# Designing a minibinder against a DUF4250 domain-containing protein

A tryptophan on one helix is the most distinctive residue of this site on the target, a DUF4250 domain-containing protein. Around it lie isoleucine, methionine and tyrosine side chains, with charged residues nearby.

Target sequence: MNSYVPLGDPYILLSWLNMKLRDECKDLEQLCERYDLSEQTICDMVGAIGYVYEKQRNRFISKDADGE

Starting binder, 81 residues: QEEENEEEEEEEEEIYEAFQRVLDKLLYYYYNSNDPKYKEKLKKAFKQIIEQFKKYRKKGKPAKNAAKEVIKLAKKILKQQ

Predicted starting complex, target first:
């Protein structure tokens, strides 16, 4: 089971993703496999609020910070 | 110049950690509450805190100001409880 993945809200999803990437998963691929998620779907959801996955830090970061 | 770059990188990481600790607390309350009114308030808090952090980062100001404002906002929201 089932981690309850908070797919109903992109802000909660962002928060949950970064928590799991920090504590449990070494990269986004492992997270998506473990929780049976579509990488495209979650990236689209948090991308809509301005966040993108940064592989080097294993974290979703603000596009403006990355665009620097 | 390398030392300045490393120091800024460490400060940035510390600030992202502080930001995420605020969000961790909200996640804890969100998953441990059965009160739909409180959960709705928490949903708004996630949005406010994340958008505030994004706003300060976008200004090009030091990220530590963003973390301080986010912590202040989180305390205000949780105080309303």
């Amino acid at each position: 089971m089932n981690s309850y993945v908070p797919l109903g809200d992109p802000y909660i999803l962002l928060s949950w993703l970064n928590m799991k990437l920090r504590d449990e998963c070494k990269d986004l691929e492992q997270l998506c496999e473990r929780y049976d998620l579509s990488e495209q779907t979650i990236c689209d959801m948090v991308g809509a609020i301005g966040y993108v996955y940064e592989k080097q830090r294993n974290r979703f970061i603000s596009k403006d910070a990355d665009g620097e | 110049q390398e030392e300045e770059n490393e120091e800024e990188e460490e400060e940035e990481e510390e600030i992202y950690e502080a930001f995420q600790r605020v969000l961790d607390k909200l996640l804890y309350y969100y998953y441990n509450s059965n009160d739909p009114k409180y959960k709705e308030k928490l949903k708004k808090a996630f949005k406010q805190i994340i958008e505030q952090f994004k706003k300060y980062r976008k200004k090009g100001k030091p990220a530590k100001n963003a973390a301080k404002e986010v912590i202040k906002l989180a305390k205000k929201i949780l105080k309303q409880q």

All structures and outcomes here are computed predictions, and none has been measured in an experiment.

The binder starts with two helices against the target. On helix 1, Leu27 lies against target Ser15, Trp16 and Met19, Tyr31 meets target Tyr4 and Trp16, and Asp24 pairs with target Arg22. Helix 2 covers target Tyr11 and Ile12. Each variant is made from and compared with the template, meaning the best design so far, and its substitutions carry forward only if it becomes the new template. Substitutions are always in the binder.

## 1. Positions 31 and 43

Changing Tyr31 to Phe and Lys43 to Arg leaves predicted affinity about the same. Without its hydroxyl, residue 31 loses a hydrogen bond to the backbone of target Tyr4, but the ring stays on target Trp16 and picks up Pro6, which may compensate. Arg43 touches target Asp9 and Ile12, as the lysine does.

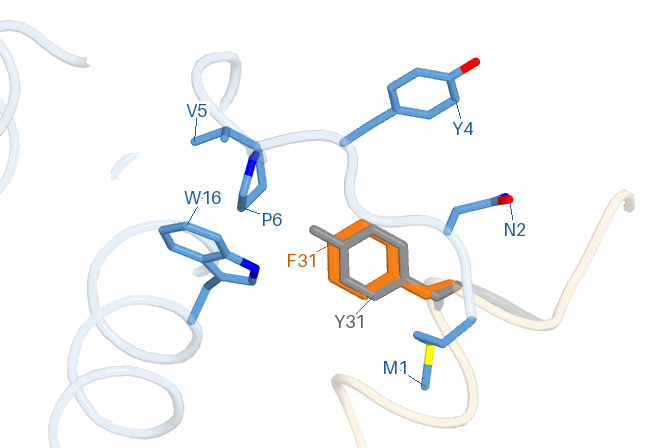
Tyr31 to Phe near target Tyr4, Pro6 and Trp16, with the old side chain gray, the new one orange and target residues blue. Each close-up shows one of several predicted models, with close polar atoms joined by dashes; the discussion ignores those that don't recur across predictions.

## 2. Positions 19, 25 and 56

Phe19 to Lys, Lys25 to Arg and Tyr56 to Phe together have a neutral predicted effect. Phe19 only grazes target Tyr51, and none of the new residues makes a lasting target contact, so there is probably little to gain or lose directly.

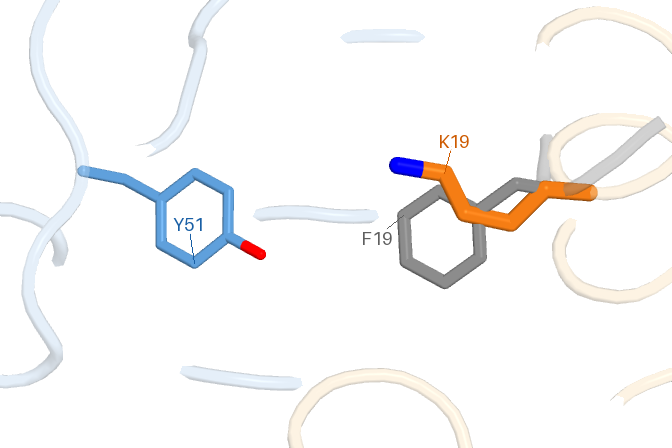
Phe19 to Lys, shown with target Tyr51.

## 3. Positions 31 and 47

With Tyr31 to Asn and Lys47 to Tyr, predicted affinity falls sharply. The variant cannot be placed reliably on the target, so only the old contacts offer clues. A small, polar asparagine may be unable to cover target Tyr4 and Trp16, and a rigid ring at 47 may fit poorly against target Tyr11.

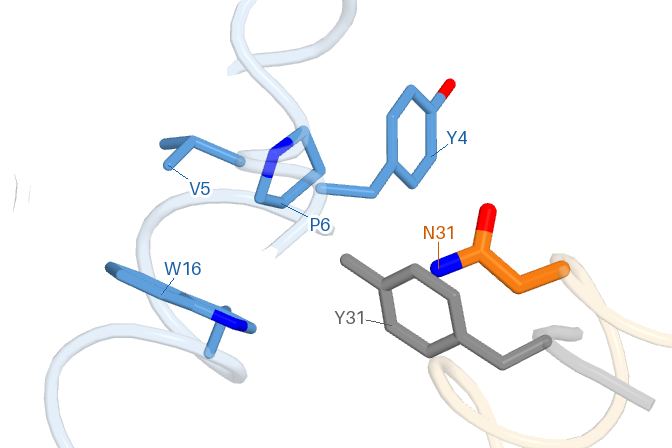
Tyr31 to Asn, overlaid on the template's pose beside target Tyr4, Pro6 and Trp16.

## 4. Positions 13, 31 and 54

The variant combining Glu13 to Trp, Tyr31 to Val and Lys54 to Ile is predicted to bind more weakly. Residue 13 trades a salt bridge with target Arg59 for packing against target Arg57. Val31 no longer holds contact with the target, and Ile54 touches target Tyr51 but cannot make lysine's hydrogen bond to the backbone of target Ile49. Any of these losses could contribute.

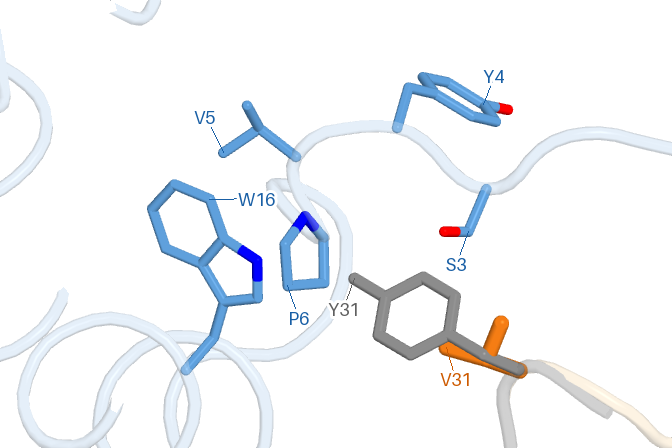
Tyr31 to Val, with target Tyr4, Pro6 and Trp16.

## 5. Positions 16 and 31

Tyr16 to Phe with Tyr31 to Phe makes no appreciable difference to predicted binding. Phe16 still rests against target Arg59, and Phe31 again meets target Pro6 and Trp16. The rings appear to do the useful work, with little need for the hydroxyls.

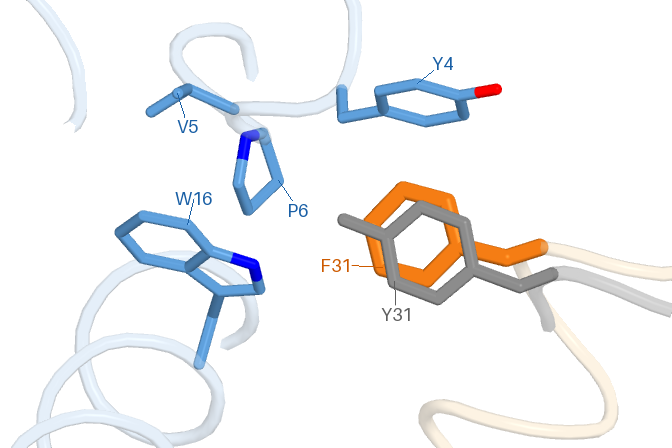
Tyr31 to Phe beside target Tyr4, Val5, Pro6 and Trp16.

## 6. Positions 23 and 27

Substituting Leu23 to Tyr and Leu27 to Val is predicted to destabilize the complex severely, and no dependable binding arrangement emerges. In the template, both leucines touch target Ser15, and Leu27 also reaches target Trp16 and Met19. Tyrosine may crowd this close approach between helices, while valine is shorter than leucine and less favorable in a helix.

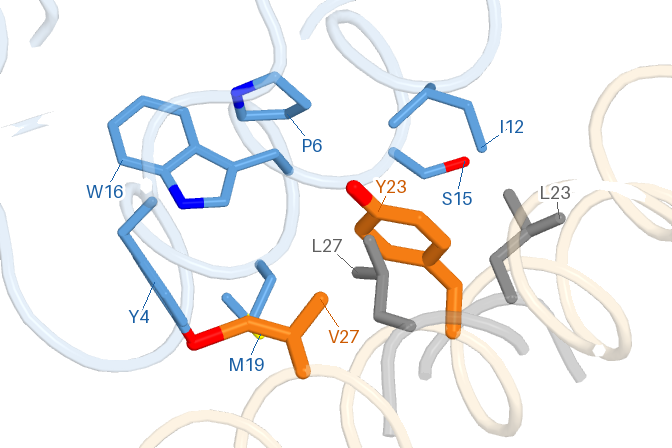
Leu23 to Tyr and Leu27 to Val, with target Ile12, Ser15, Trp16 and Met19.

## 7. Positions 43 and 63

Predicted affinity holds level with Lys43 to Arg and Ala63 to Pro.

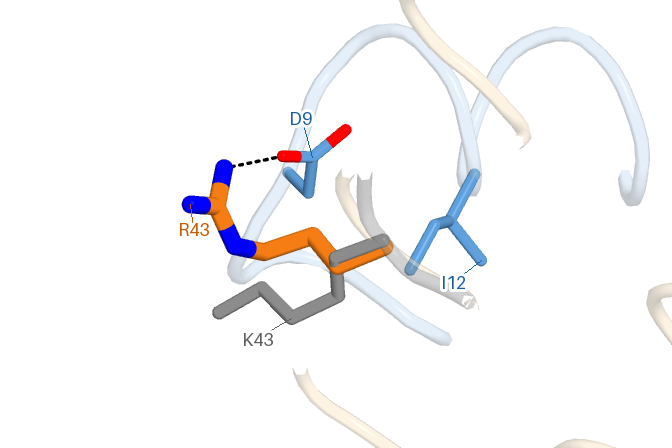
Lys43 to Arg beside target Asp9 and Ile12.

## 8. Positions 27 and 58

Leu27 to Gln plus Lys58 to Leu is predicted to weaken binding greatly, leaving the binder's placement uncertain. Glutamine brings a polar amide to a position facing target Trp16 and Met19, where burying it is probably costly. Leucine at 58 also cannot form lysine's salt bridge with target Asp64, and the two effects cannot be separated.

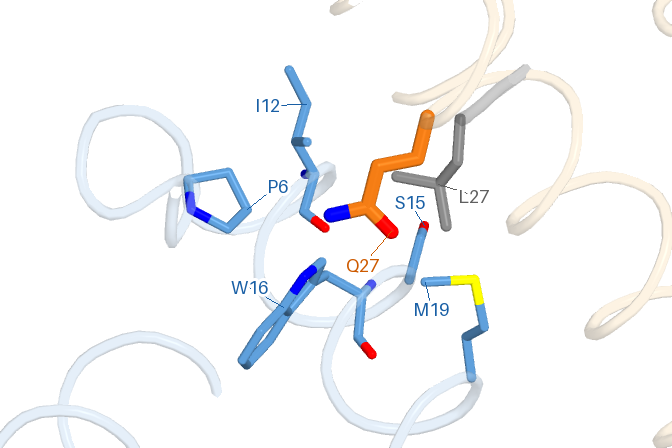
Leu27 to Gln, superimposed on the template's pose with target Ser15, Trp16 and Met19.

## 9. Positions 29, 54 and 67

With Tyr29 to Ala, Lys54 to Arg and Ala67 to Ile, predicted affinity rises. Arg54 keeps the hydrogen bond to the backbone of target Ile49 and adds packing against target Tyr51, a hydrogen bond to Ser62 and a salt bridge with Asp64. Its broad guanidinium group can engage more partners than lysine's amine. Binder Tyr16 also gains a hydrogen bond to target Arg59.

Residues 29 and 67 stay off the target, so Arg54 is the most visible explanation, although effects on the binder's fold cannot be excluded. All three substitutions enter the template.

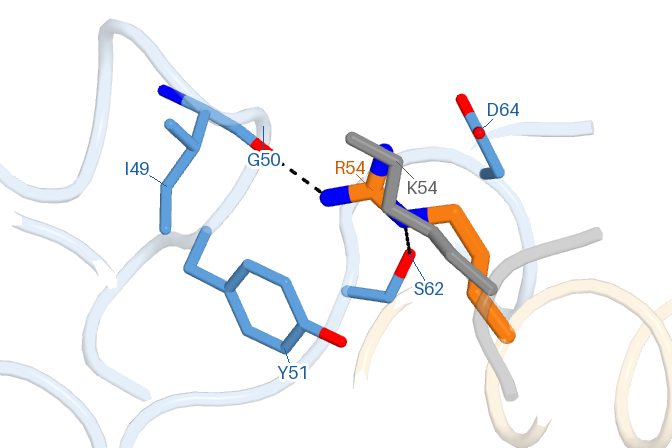
Lys54 to Arg among target Ile49, Gly50, Tyr51, Ser62 and Asp64.

## 10. Positions 43 and 57

For Lys43 to Arg with Arg57 to Phe, the predicted effect is strongly negative. Arg43 adds a salt bridge with target Asp9, Phe57 settles against target Ala65, which Arg57 only brushes, and binder Leu27 loses contact with target Ser15. These shifts do not readily explain so large a drop. Arg43 makes the same bridge in the neutral variant 7, where Pro63 stays off the target, so suspicion falls on position 57.

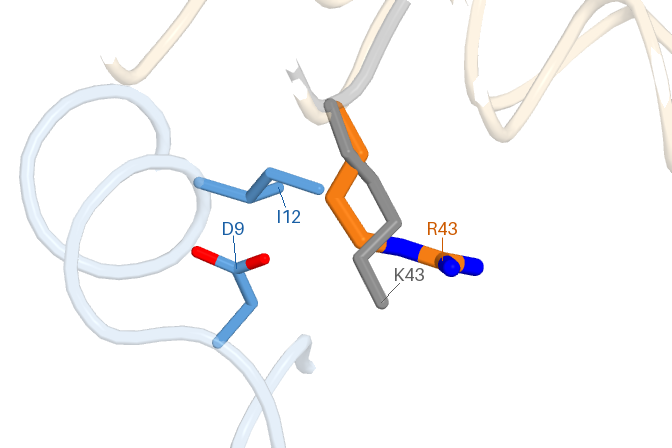
Lys43 to Arg, drawn with target Asp9 and Ile12.

## 11. Positions 31 and 61

Tyr31 to Phe and Lys61 to Met give essentially unchanged predicted affinity. In this template Tyr31 contacts target Asn2, Tyr4 and Trp16, whereas Phe31 touches only target Pro6. Residue 61 is away from the interface, and binder Tyr16 loses its hydrogen bond to target Arg59. The contacts do not show why these losses cost so little.

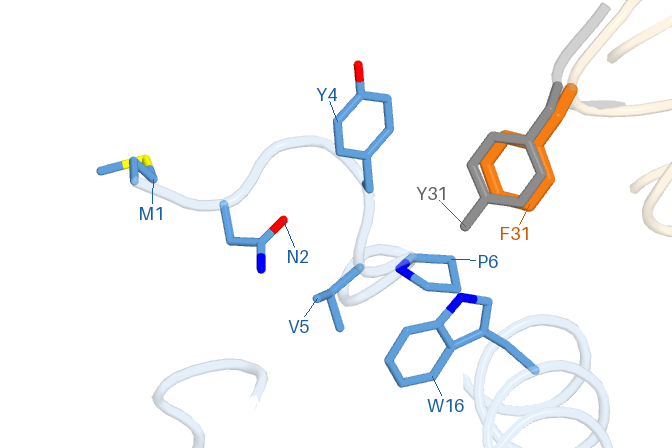
Tyr31 to Phe near target Asn2, Tyr4, Pro6 and Trp16.

## 12. Positions 28 and 54

A variant carrying Tyr28 to Asp and Arg54 to Lys is predicted to bind far more weakly, with no well-defined position on the target. Reverting residue 54 presumably gives up arginine's added contacts with target Tyr51, Ser62 and Asp64. However, the starting design docks with lysine there, so Asp28 may also matter. Although Tyr28 has no stable target contact, aspartate is a poor helix former and could unsettle neighboring binder Leu27.

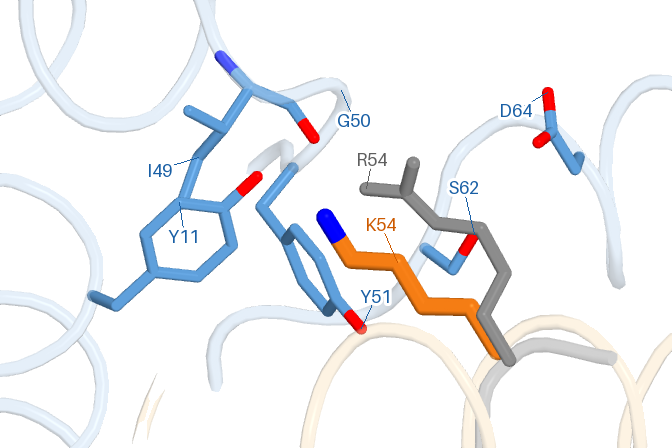
Arg54 to Lys, laid over the template's pose with target Ile49, Tyr51, Ser62 and Asp64.

## 13. Positions 30 and 47

Tyr30 to Ser together with Lys47 to Leu is predicted to destabilize the complex markedly, and the docking becomes unreliable. Serine is probably too small to replace the ring against target Ile12. Leucine may also be a poor substitute for the long, flexible, charged lysine beside target Tyr11.

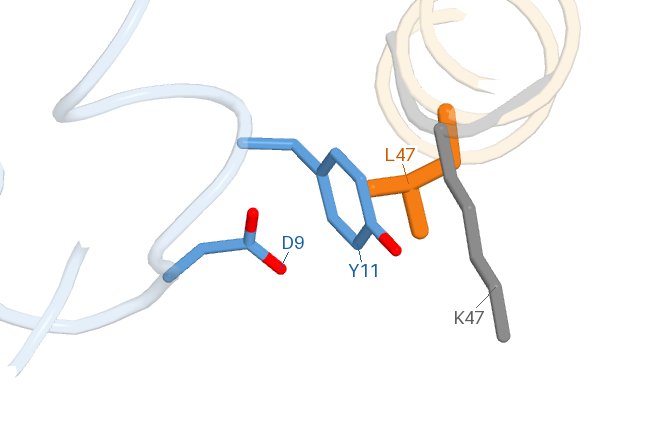
Lys47 to Leu, overlaid on the template's pose near target Asp9 and Tyr11.

## 14. Positions 27 and 31

After Leu27 to Ile and Tyr31 to Arg, predicted affinity falls steeply. There is no trustworthy structure for this complex, but both original residues lie against target Trp16. Isoleucine keeps the hydrophobicity while branching closer to the backbone, and arginine replaces a ring with a charged group. Either could spoil the fit around the tryptophan.

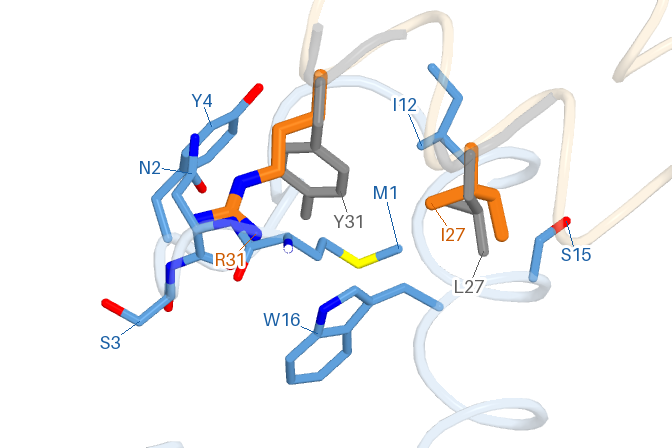
Leu27 to Ile and Tyr31 to Arg, placed on the template's pose with target Tyr4, Ile12, Ser15 and Trp16.

## 15. Positions 31 and 58

Tyr31 to Phe paired with Lys58 to Arg is predicted to strengthen binding. Phe31 gives up the backbone hydrogen bond but contacts target Tyr4, Pro6 and Trp16 together, a suitable setting for a nonpolar ring. Residue 58 has no persistent target contact before or after, and binder Tyr16 loses its hydrogen bond to target Arg59.

Since the earlier Phe31 variants are neutral, the gain cannot be assigned to that substitution alone, and the contacts reveal no role for Arg58. This variant becomes the template.

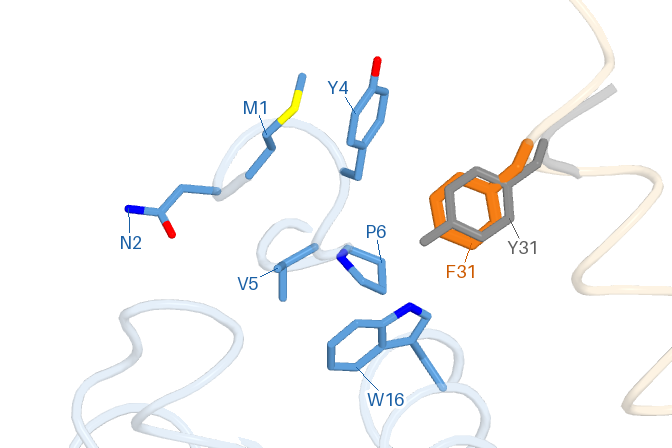
Tyr31 to Phe, shown with target Asn2, Tyr4, Pro6 and Trp16.

## 16. Positions 19, 43 and 47

The combination of Phe19 to Ala, Lys43 to Arg and Lys47 to Arg has a negative predicted effect. Residue 19 makes no regular target contact in either form, Arg43 adds its bridge to target Asp9, and Arg47 stays on target Tyr11. Elsewhere the binder gains contacts with target Arg59 and Tyr51, while its Arg54 loses hold of target Gly50. This mixed picture points to no single cause.

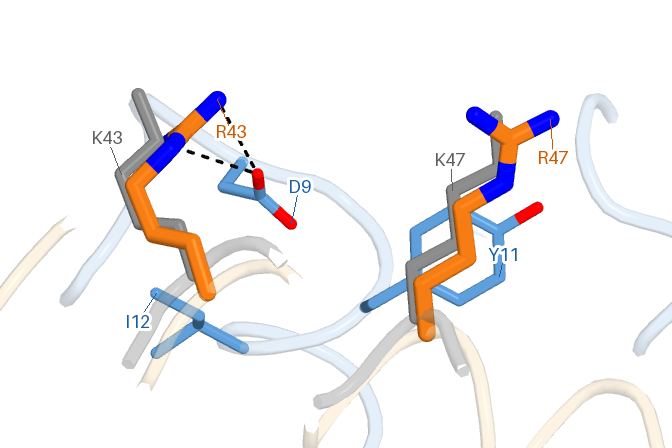
Lys43 to Arg and Lys47 to Arg beside target Asp9, Tyr11 and Ile12.

## 17. Positions 43 and 47

Lys43 to Arg and Lys47 to Arg on their own leave predicted affinity where it is. The arginines make the same contacts as in variant 16, which implicates Ala19 in that variant's decline. Lysine at 19 is tolerated in variant 2, so the position may need a long side chain, perhaps to support the binder's own packing, without requiring a ring.

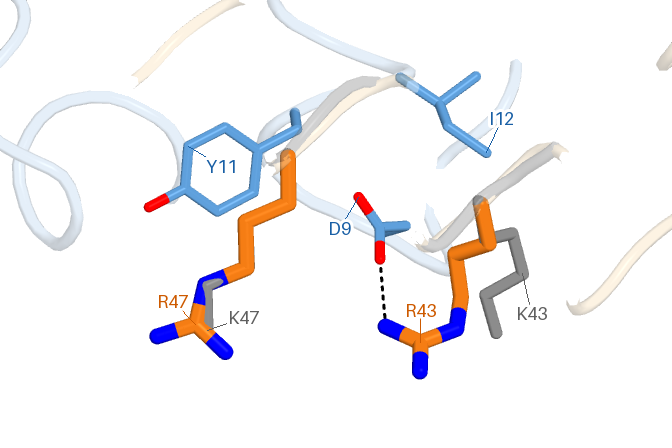
Lys43 to Arg and Lys47 to Arg, with target Asp9, Tyr11 and Ile12.

## 18. Positions 35, 43 and 47

Asp35 to Asn, Lys43 to Arg and Lys47 to Arg are together predicted to neither strengthen nor weaken binding noticeably. Residue 35 sits in a loop clear of the target, and the arginines repeat their contacts. Once more the salt bridge to target Asp9 brings no evident benefit, possibly because water competes well for those charges.

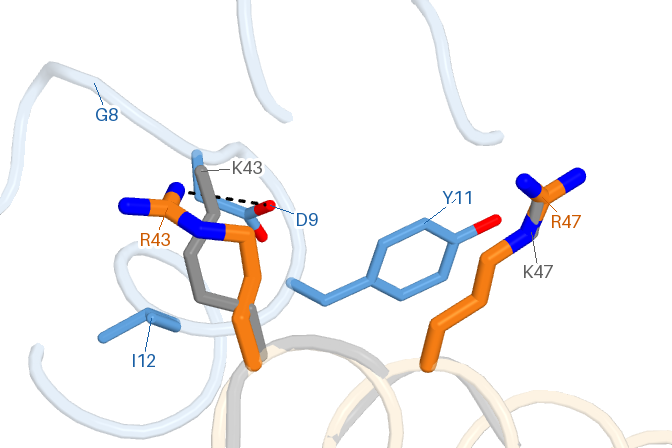
Lys43 to Arg and Lys47 to Arg near target Gly8, Asp9, Tyr11 and Ile12.

## 19. Positions 31, 43 and 47

With Phe31 to Met, Lys43 to Asn and Lys47 to Ile, the design is predicted to bind much more weakly. Met31 retains target Tyr4 and Trp16 but loses Pro6, Asn43 retains target Ile12 but loses Asp9, and Ile47 still touches target Tyr11. Binder Leu27 also slips off target Ser15, and a new salt bridge from Arg58 to target Glu68 does not rescue the variant. Losing the ring, or the positive charges near target Asp9, may be responsible.

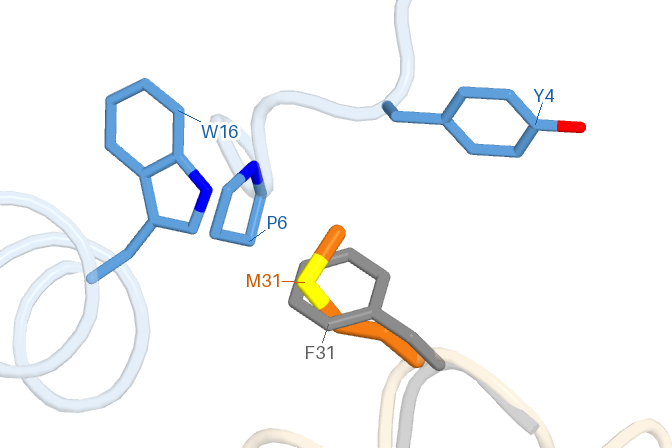
Phe31 to Met among target Tyr4, Pro6 and Trp16.

## The final design and what the target favors

The best design is variant 15, which is predicted to bind more tightly than the start and has a confidently modelled interface. It carries Tyr29 to Ala, Tyr31 to Phe, Lys54 to Arg, Lys58 to Arg and Ala67 to Ile.

Final sequence: QEEENEEEEEEEEEIYEAFQRVLDKLLYAYFNSNDPKYKEKLKKAFKQIIEQFRKYRRKGKPAKNAIKEVIKLAKKILKQQ

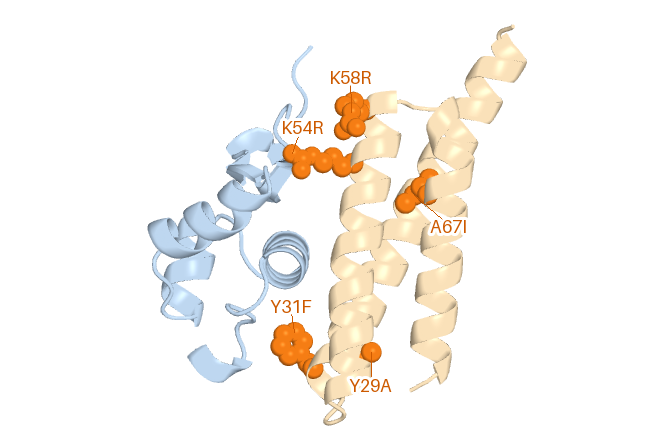
The whole final complex, with the target pale blue, the binder pale orange and side chains that differ from the start as orange spheres.

The predictions favor close nonpolar packing around target Trp16, supplied by leucine at binder position 27 and an aromatic ring, Phe or Tyr, at 31. Binder Tyr30 and Phe46 cover target Ile12, while Ile50 lies against target Tyr11, Leu14 and Tyr51. Binder Asp24 pairs with target Arg22, and Glu51 hydrogen bonds to target Tyr11. Positions 24, 46, 50 and 51 are never varied, so their importance rests on modelled contacts alone.

At binder position 54 the predictions favor arginine, which in the final complex hydrogen bonds to the backbone of target Ile49 and Gly50. Positions 43 and 47 suit long, positively charged side chains, with no clear preference between lysine and arginine.

The predictions disfavor variants that put a polar or beta-branched residue at 27, remove the ring at 30 or 31, or drop the charge at 47. Because these changes come with others, they are patterns rather than isolated effects. Residues with little target contact, such as 19, 28 and 57, also deserve care, and an added salt bridge is by itself no reason to expect tighter binding.